# Designing a minibinder for a Streptomyces Smr/MutS family protein

The target is an Smr/MutS family protein from Streptomyces.

Target sequence: MHPIFRNNRDIELALRETLFRAASTGVDVVEIIPGKGTGRLKKRVLTFLAQRHIKKLYLRVETDATNAGRILVHLR

Starting binder: DNFFKNLFSSGKFALIIFYFLHNGKPNLIFYFLNPKNIKEDFKEFKKYVKKKAKGEISEKKLDKILKELEEYIDKKYFLQ

Computed backbone of the complex, before any changes:
């Protein structure tokens, strides 16, 4: 069970750690649902995924054509 | 093995990490909830997970897991 986070830094740490675990356990696709809102969280997730050290963990990032907020991170 | 991994929270969001097997392959979902609307967002999360896990987890087992997670959310957001 992962700890409860209280700020944006903890969120990025959780995303990084979980992506490393997903890669090591053979997950093909990580699905990220930013939820309802202004799209700020979706932008933050995409900015996080664009970091050089994170880009090494996946092959590509896909977003819905309708901009429904879903982000698919293809590890394979 | 299908299960919830984590609930994470901050002032602007809560995060559920849901892990389940689909066709023998692990699937991982990061689902963000708005703390200011946590109950309604959790209802949508339940609908989403039931659709994604259709045929992979029995409805009774999934309902039990979701009830336990809802109780945890209630404790976290209403006992702080």
């Amino acid at each position: 069970m992962h700890p409860i986070f209280r700020n944006n830094r903890d969120i990025e740490l959780a995303l990084r750690e979980t992506l490393f675990r997903a890669a090591s356990t053979g997950v093909d696709v990580v699905e990220i649902i930013p939820g309802k809102g202004t799209g700020r969280l979706k932008k933050r997730v995409l900015t996080f995924l664009a970091q050089r050290h994170i880009k090494k963990l996946y092959l590509r990032v896909e977003t819905d054509a309708t901009n429904a907020g879903r982000i698919l991170v293809h590890l394979r | 093995d299908n299960f919830f991994k984590n609930l994470f929270s901050s002032g602007k969001f809560a995060l559920i990490i849901f892990y389940f097997l689909h066709n023998g392959k692990p699937n991982l979902i990061f689902y963000f909830l708005n703390p200011k609307n946590i109950k309604e967002d959790f209802k949508e999360f339940k609908k989403y997970v039931k659709k994604k896990a259709k045929g992979e987890i029995s409805e009774k087992k999934l309902d039990k897991i979701l009830k336990e997670l809802e109780e945890y959310i209630d404790k976290k957001y209403f006992l702080q």

All structures and outcomes here are model predictions, and none has been tested by experiment.

## 1. F13N

Binder F13, on the second strand, rests against target I11 and L41. Is the F13N mutant a stronger binder than the starting design?

Prediction: No, weaker. The model cannot place the mutant reliably, so its contacts are unknown. In this design, the phenyl ring may help hold the pose.

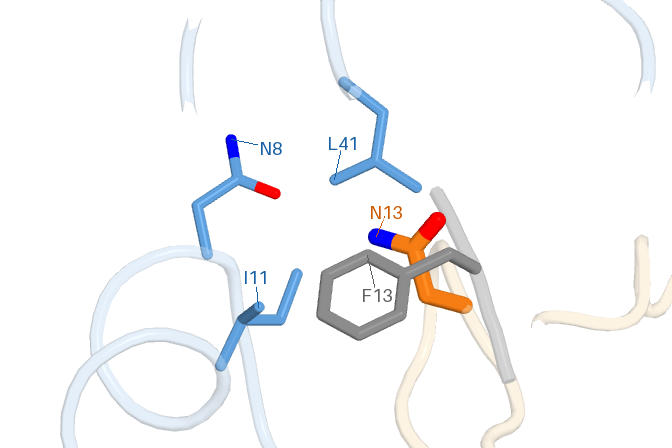
F13N near target N8, I11 and L41, with the old side chain in gray, the new one in orange and target residues in blue. The close-ups each come from a single predicted structure, whose polar contacts are dashed; the description keeps to bonds found in a majority of the models.

## 2. P26L

Binder P26, on the third strand, lies against target V27. Does P26L improve binding?

Prediction: No, a regression. Leucine keeps that contact and forms backbone hydrogen bonds with target D28 and V29. But the pose shifts, and the losses include binder K25's salt bridge to target D28. Proline's rigidity may help position this strand.

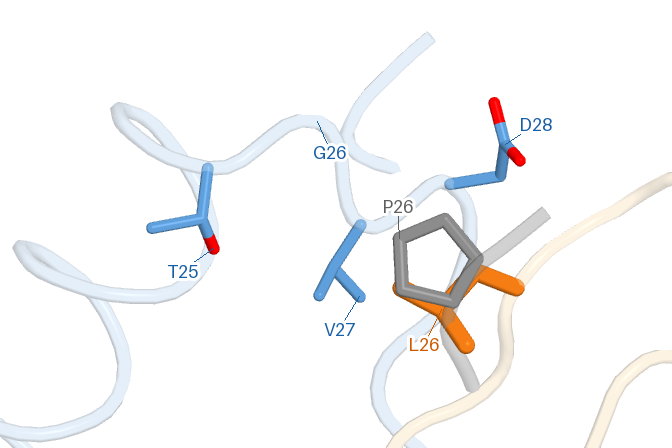
P26L with target T25, G26, V27 and D28.

## 3. F30L

Binder F30, also on the third strand, contacts target L15, T18, V30 and I32, and its backbone bonds to target E31 and I33. What is the expected outcome of F30L?

Prediction: Probably improved binding. Leucine keeps the backbone bonds and the contacts with target T18 and I32. It touches less of the target, but a smaller hydrophobic side chain may fit more comfortably beside the paired strands. F30L becomes the running best.

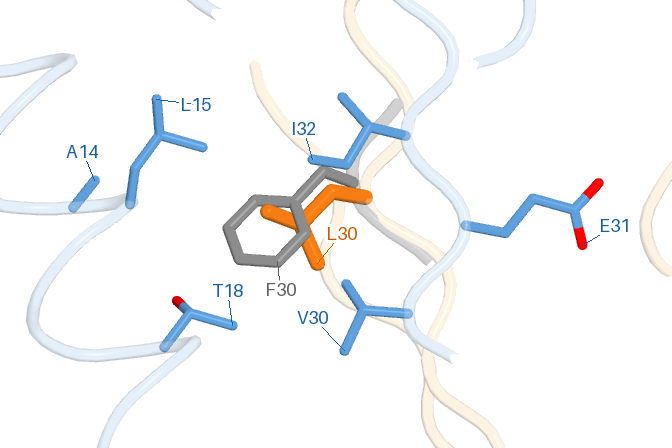
F30L with target L15, T18, V30 and I32.

## 4. I17M

Binder I17, on the second strand, grazes target T18. Is the I17M mutant a stronger binder than the running best?

Prediction: No, weaker. Methionine only brushes target T18 and R21. The pose moves, and binder S9 and S10 lose their backbone bonds to target F5. Isoleucine's branched side chain favors strands and may support this arrangement better.

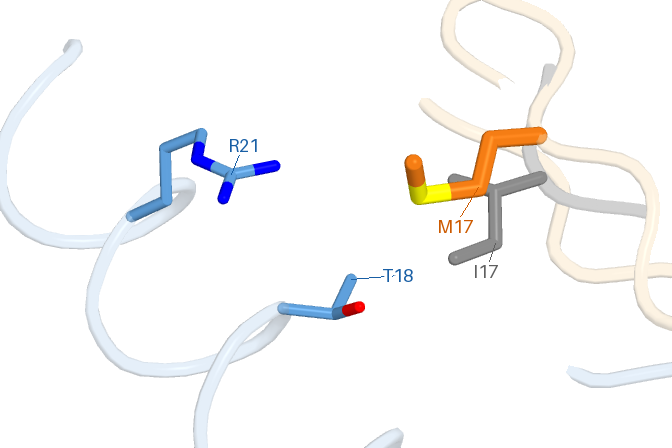
I17M with target T18 and R21.

## 5. N27Y

Binder N27, on the third strand, makes slight contact with target V29. Does N27Y improve binding?

Prediction: Yes, a large improvement. Tyrosine lies across target V29 and E31 and hydrogen bonds to the glutamate. A nonpolar ring with a polar tip probably suits this mixed surface, which asparagine is too short to cover. N27Y joins F30L in the running best.

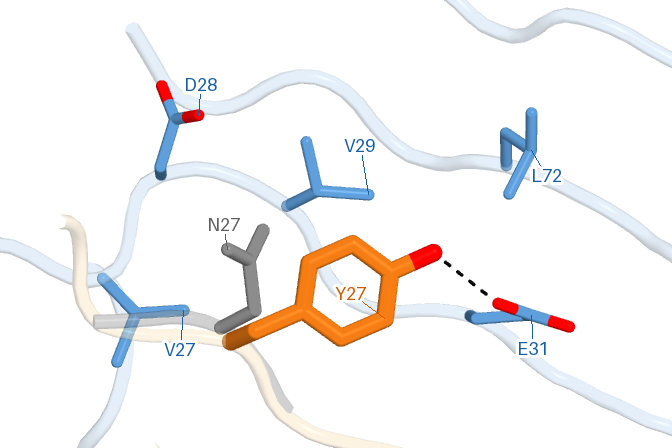
N27Y with target V29, E31 and L72.

## 6. Y72K

Binder Y72, on the second helix, lightly touches target M1 and F5. What is the expected outcome of Y72K?

Prediction: Probably unchanged binding. Lysine makes no lasting contact, which suggests the ring contributes little. The running best keeps Y72.

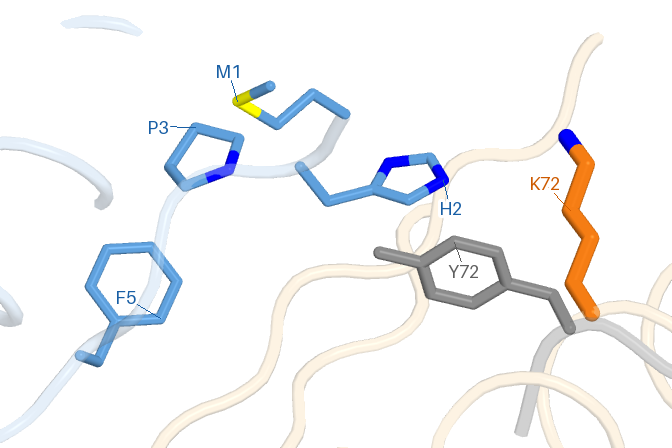
Y72K near target M1, H2, P3 and F5.

## 7. L15Y

Binder L15, on the second strand, has no stable contact with the target. Is the L15Y mutant a stronger binder than the running best?

Prediction: No, weaker. Tyrosine reaches target A14 and hydrogen bonds to target E17, but the pose shifts and binder K25, P26 and L28 all lose contacts. Making room for the ring may pull the third strand out of position.

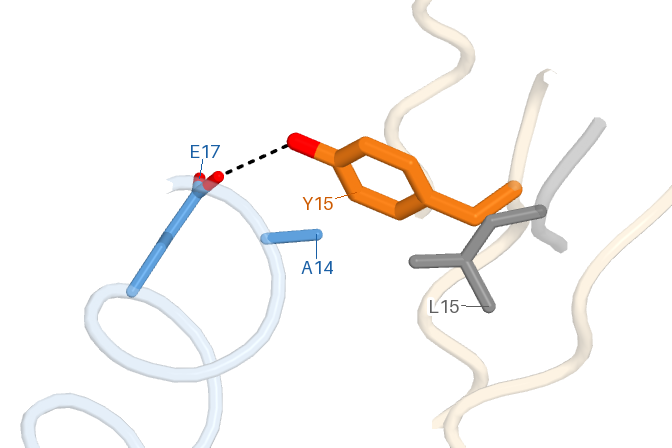
L15Y with target A14 and E17.

## 8. Y48E

Binder Y48, on the first helix, sits against target E31 and I33 and hydrogen bonds to that glutamate. Does Y48E improve binding?

Prediction: No, a large regression. Those interactions vanish, and the new carboxylate lies close to target E31. Lost packing and repulsion between negative charges probably both contribute.

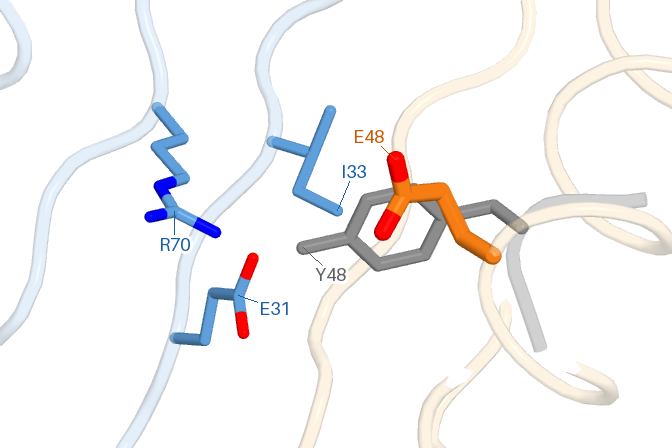
Y48E with target E31, I33 and R70.

## 9. F13N

Binder F13 now contacts target D10 and I11. What is the expected outcome of F13N in a design that carries F30L and N27Y?

Prediction: Probably unchanged binding. Asparagine still touches target I11. The same substitution is predicted to weaken the starting design, so the revised third strand may make the pose less dependent on this ring. F13 stays.

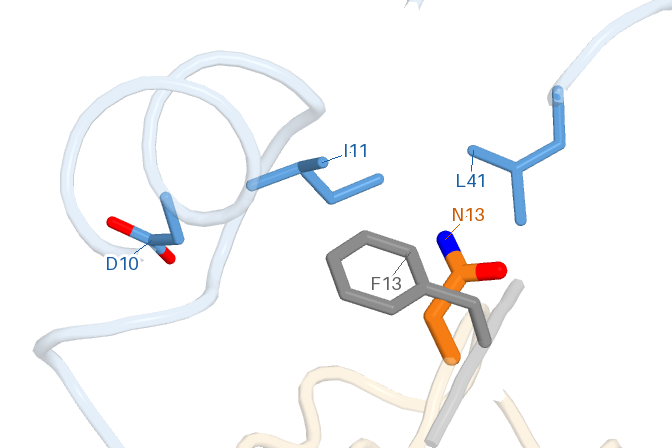
F13N with target D10, I11 and L41.

## 10. K25G

Binder K25, on the third strand, leans against target D28. Is the K25G mutant a stronger binder than the running best?

Prediction: No, weaker. Glycine hardly reaches the aspartate. The substitution removes a positive charge beside an acidic residue and loosens the backbone, and either could explain the loss.

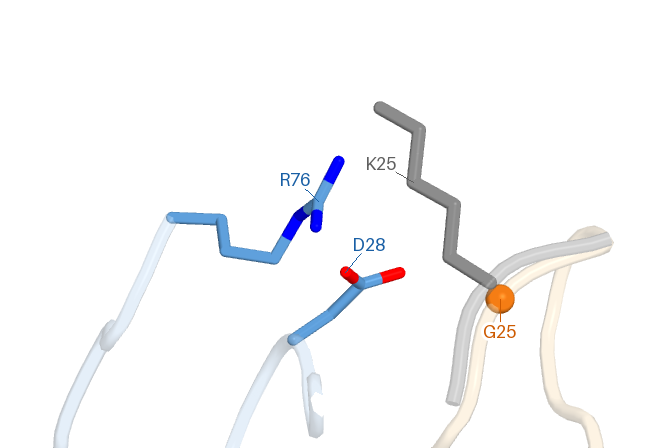
K25G with target D28 and R76.

## 11. E40K

Binder E40, on the first helix, makes no lasting contact with the target. Does E40K improve binding?

Prediction: No; binding is neither better nor worse. Lysine also stays clear of the target, so the reversed charge probably has little to act on. E40 is retained.

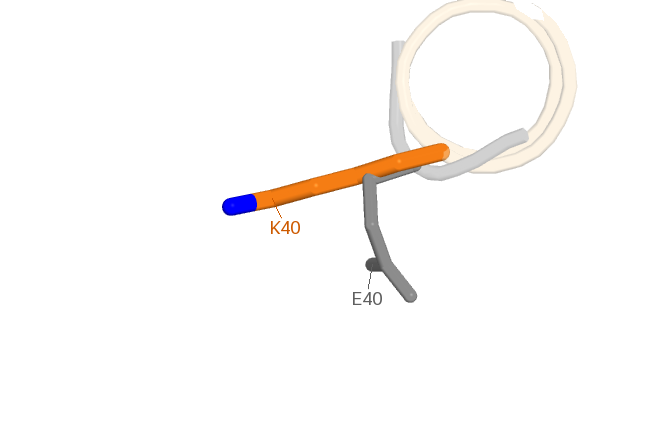
E40K, with no target residue close enough to draw.

## 12. L69M

Binder L69, on the second helix, has no regular partner on the target. What is the expected outcome of L69M?

Prediction: Probably unchanged binding. Methionine finds no partner either, and a new contact between binder P26 and target G26 brings no evident benefit. L69 stays.

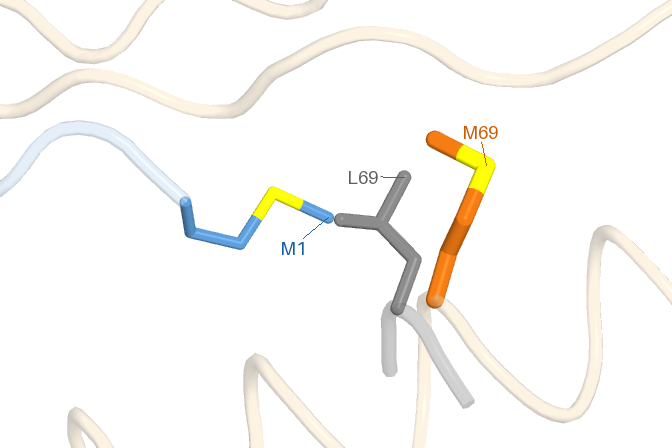
L69M near target M1.

## 13. F8M

Binder F8, on the first strand, rests against target A14. Is the F8M mutant a stronger binder than the running best?

Prediction: No, equivalent. Methionine keeps that contact, although the pose shifts and binder F32 loses touch with target I11. An aromatic ring seems unnecessary here, but nothing is gained, so F8 remains.

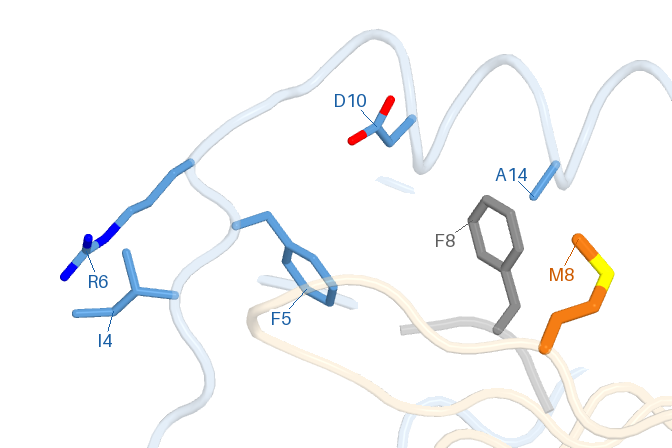
F8M with target F5, D10 and A14.

## 14. Y72V

Binder Y72 still skims target M1 and F5. Does Y72V improve binding?

Prediction: No; binding is neither better nor worse. Like lysine, valine holds no contact with the target. Such different side chains faring alike suggests a peripheral position, and Y72 is kept.

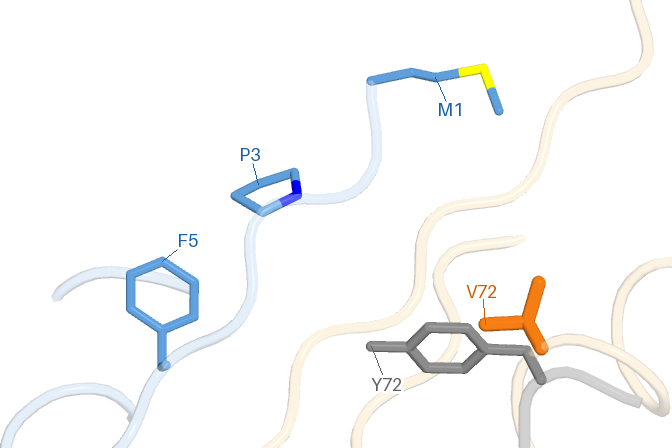
Y72V near target M1, P3 and F5.

## 15. F8W

Binder F8 contacts target A14, and tryptophan would put a larger ring there. What is the expected outcome of F8W?

Prediction: Probably unchanged binding. Tryptophan keeps target A14 and adds target H2 and F5. These lie at the target's N-terminus, which may be too flexible to reward extra packing. The substitution is not adopted.

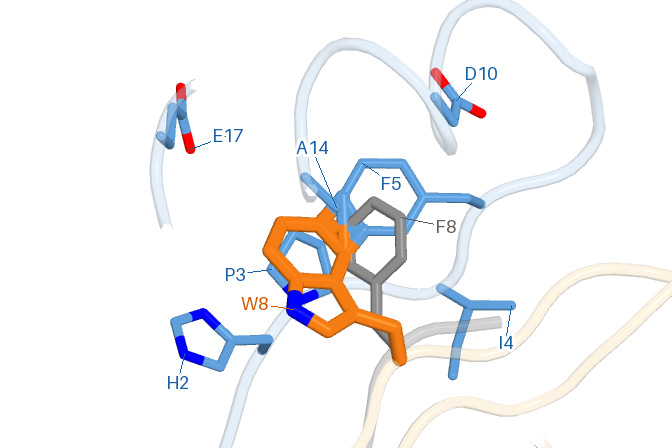
F8W with target H2, F5 and A14.

## 16. F8I

Isoleucine would replace binder F8, still against target A14, with a shorter, branched side chain. Is the F8I mutant a stronger binder than the running best?

Prediction: No, equivalent. Isoleucine has no persistent target contact. Since keeping, extending and losing this contact all give similar predictions, position 8 probably contributes little. F8 stays.

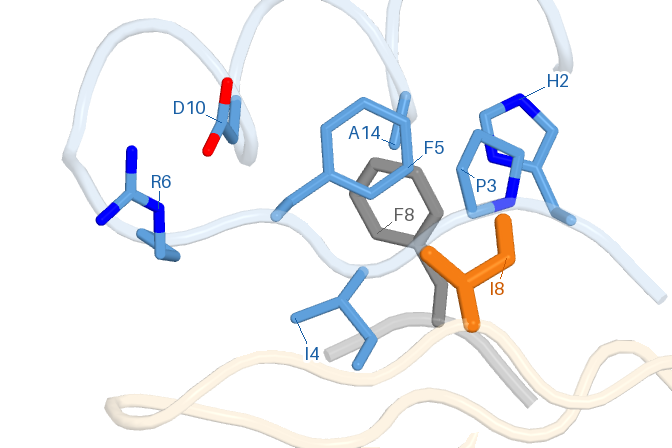
F8I near target F5, D10 and A14.

## 17. E44S

Binder E44, on the first helix, just reaches target K36. Does E44S improve binding?

Prediction: No; binding is neither better nor worse. Serine loses the contact, while binder F13 picks up target N8. The opposite charges probably meet too loosely to matter, and E44 is retained.

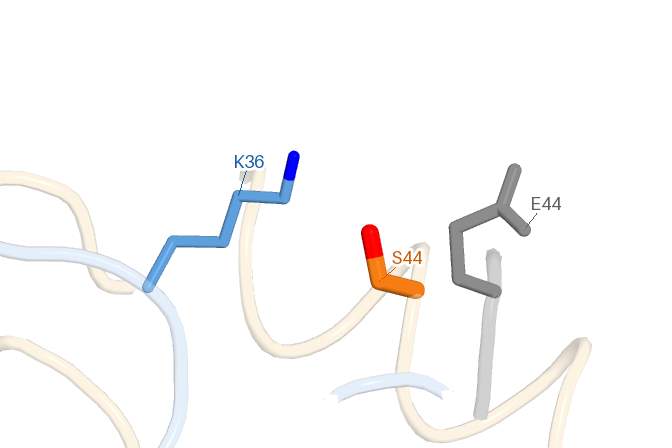
E44S near target K36.

## 18. L28Y

Binder L28, on the third strand, sits against target V30, with backbone bonds to target V29 and E31. What is the expected outcome of L28Y?

Prediction: Probably diminished binding. Tyrosine adds contacts with target T18, A22 and V27, and binder K25 gains a salt bridge to target D28. However, the backbone bonds from binder position 28 to target V29 and from binder P26 to target D28 disappear. The bulky ring may pry the strands apart.

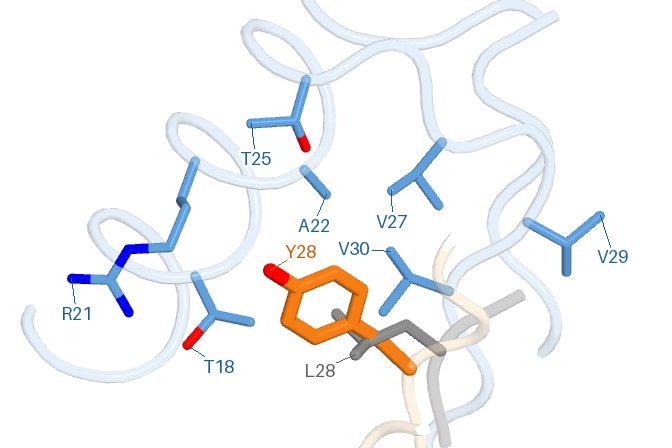
L28Y with target T18, A22, V27, V29 and V30.

## 19. L30S

Binder L30 now nestles against target T18, V30 and I32, with backbone bonds to target E31 and I33. Is the L30S mutant a stronger binder than the running best?

Prediction: No, much weaker. Serine keeps those backbone bonds and hydrogen bonds to target T18, but leaves target V30 and I32. The pose shifts, and binder P26 and L28 lose backbone bonds. A small polar group probably cannot replace the hydrophobic packing. Of the side chains tried here, leucine appears to balance size and hydrophobicity best.

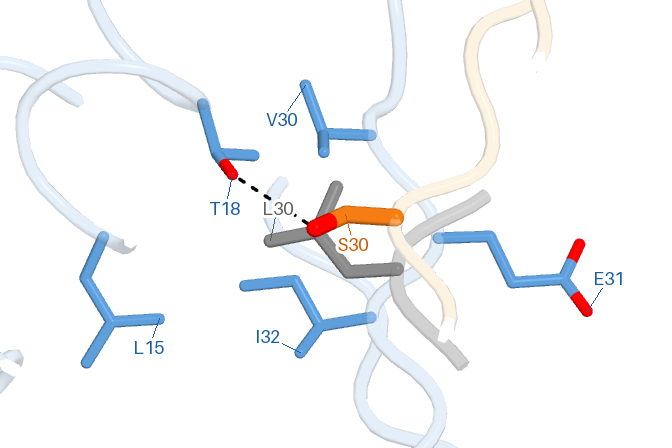
L30S with target T18, V30 and I32.

## What this target wants from a binder

The best design carries F30L and N27Y and is predicted to bind far better than the starting design.

Final binder: DNFFKNLFSSGKFALIIFYFLHNGKPYLILYFLNPKNIKEDFKEFKKYVKKKAKGEISEKKLDKILKELEEYIDKKYFLQ

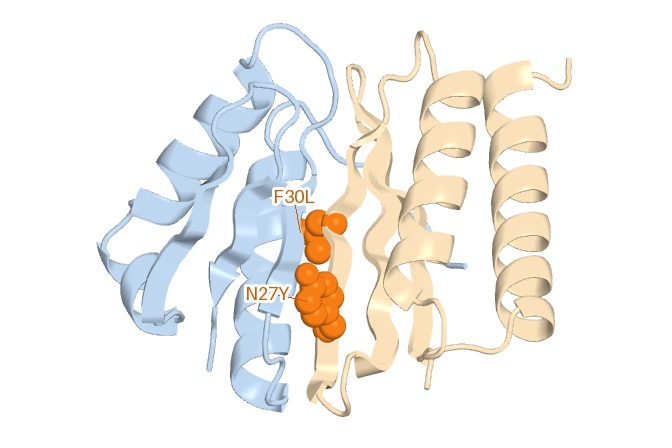
The final complex, with the target in pale blue, the binder in pale orange and the substituted side chains as orange spheres.

The predictions favor a binder strand that pairs with target D28 to I33 through the backbone of binder P26, L28, L30 and F32. Along it, they favor proline at 26 and medium-sized hydrophobic side chains at 28 and 30, where leucine fares better than an aromatic ring. Binder Y31 and F32 extend the packing to target I11, I32, I33, P34 and L41, though neither is varied here.

Around target E31, the models favor tyrosines at binder positions 27 and 48, which both hydrogen bond to it while covering target V29 and I33, respectively. Binder K52, also untested, adds a salt bridge to the same glutamate. Beside target D28, lysine at binder position 25 is preferred to glycine.

The predictions argue against a negative charge near target E31, a small polar residue at binder position 30, and tyrosine at binder positions 15 or 28, where new contacts come at the cost of strand pairing. They also prefer isoleucine to methionine at binder position 17. Binder positions 8, 40, 44, 69 and 72 tolerate the substitutions tried, as does 13 once F30L and N27Y are in place.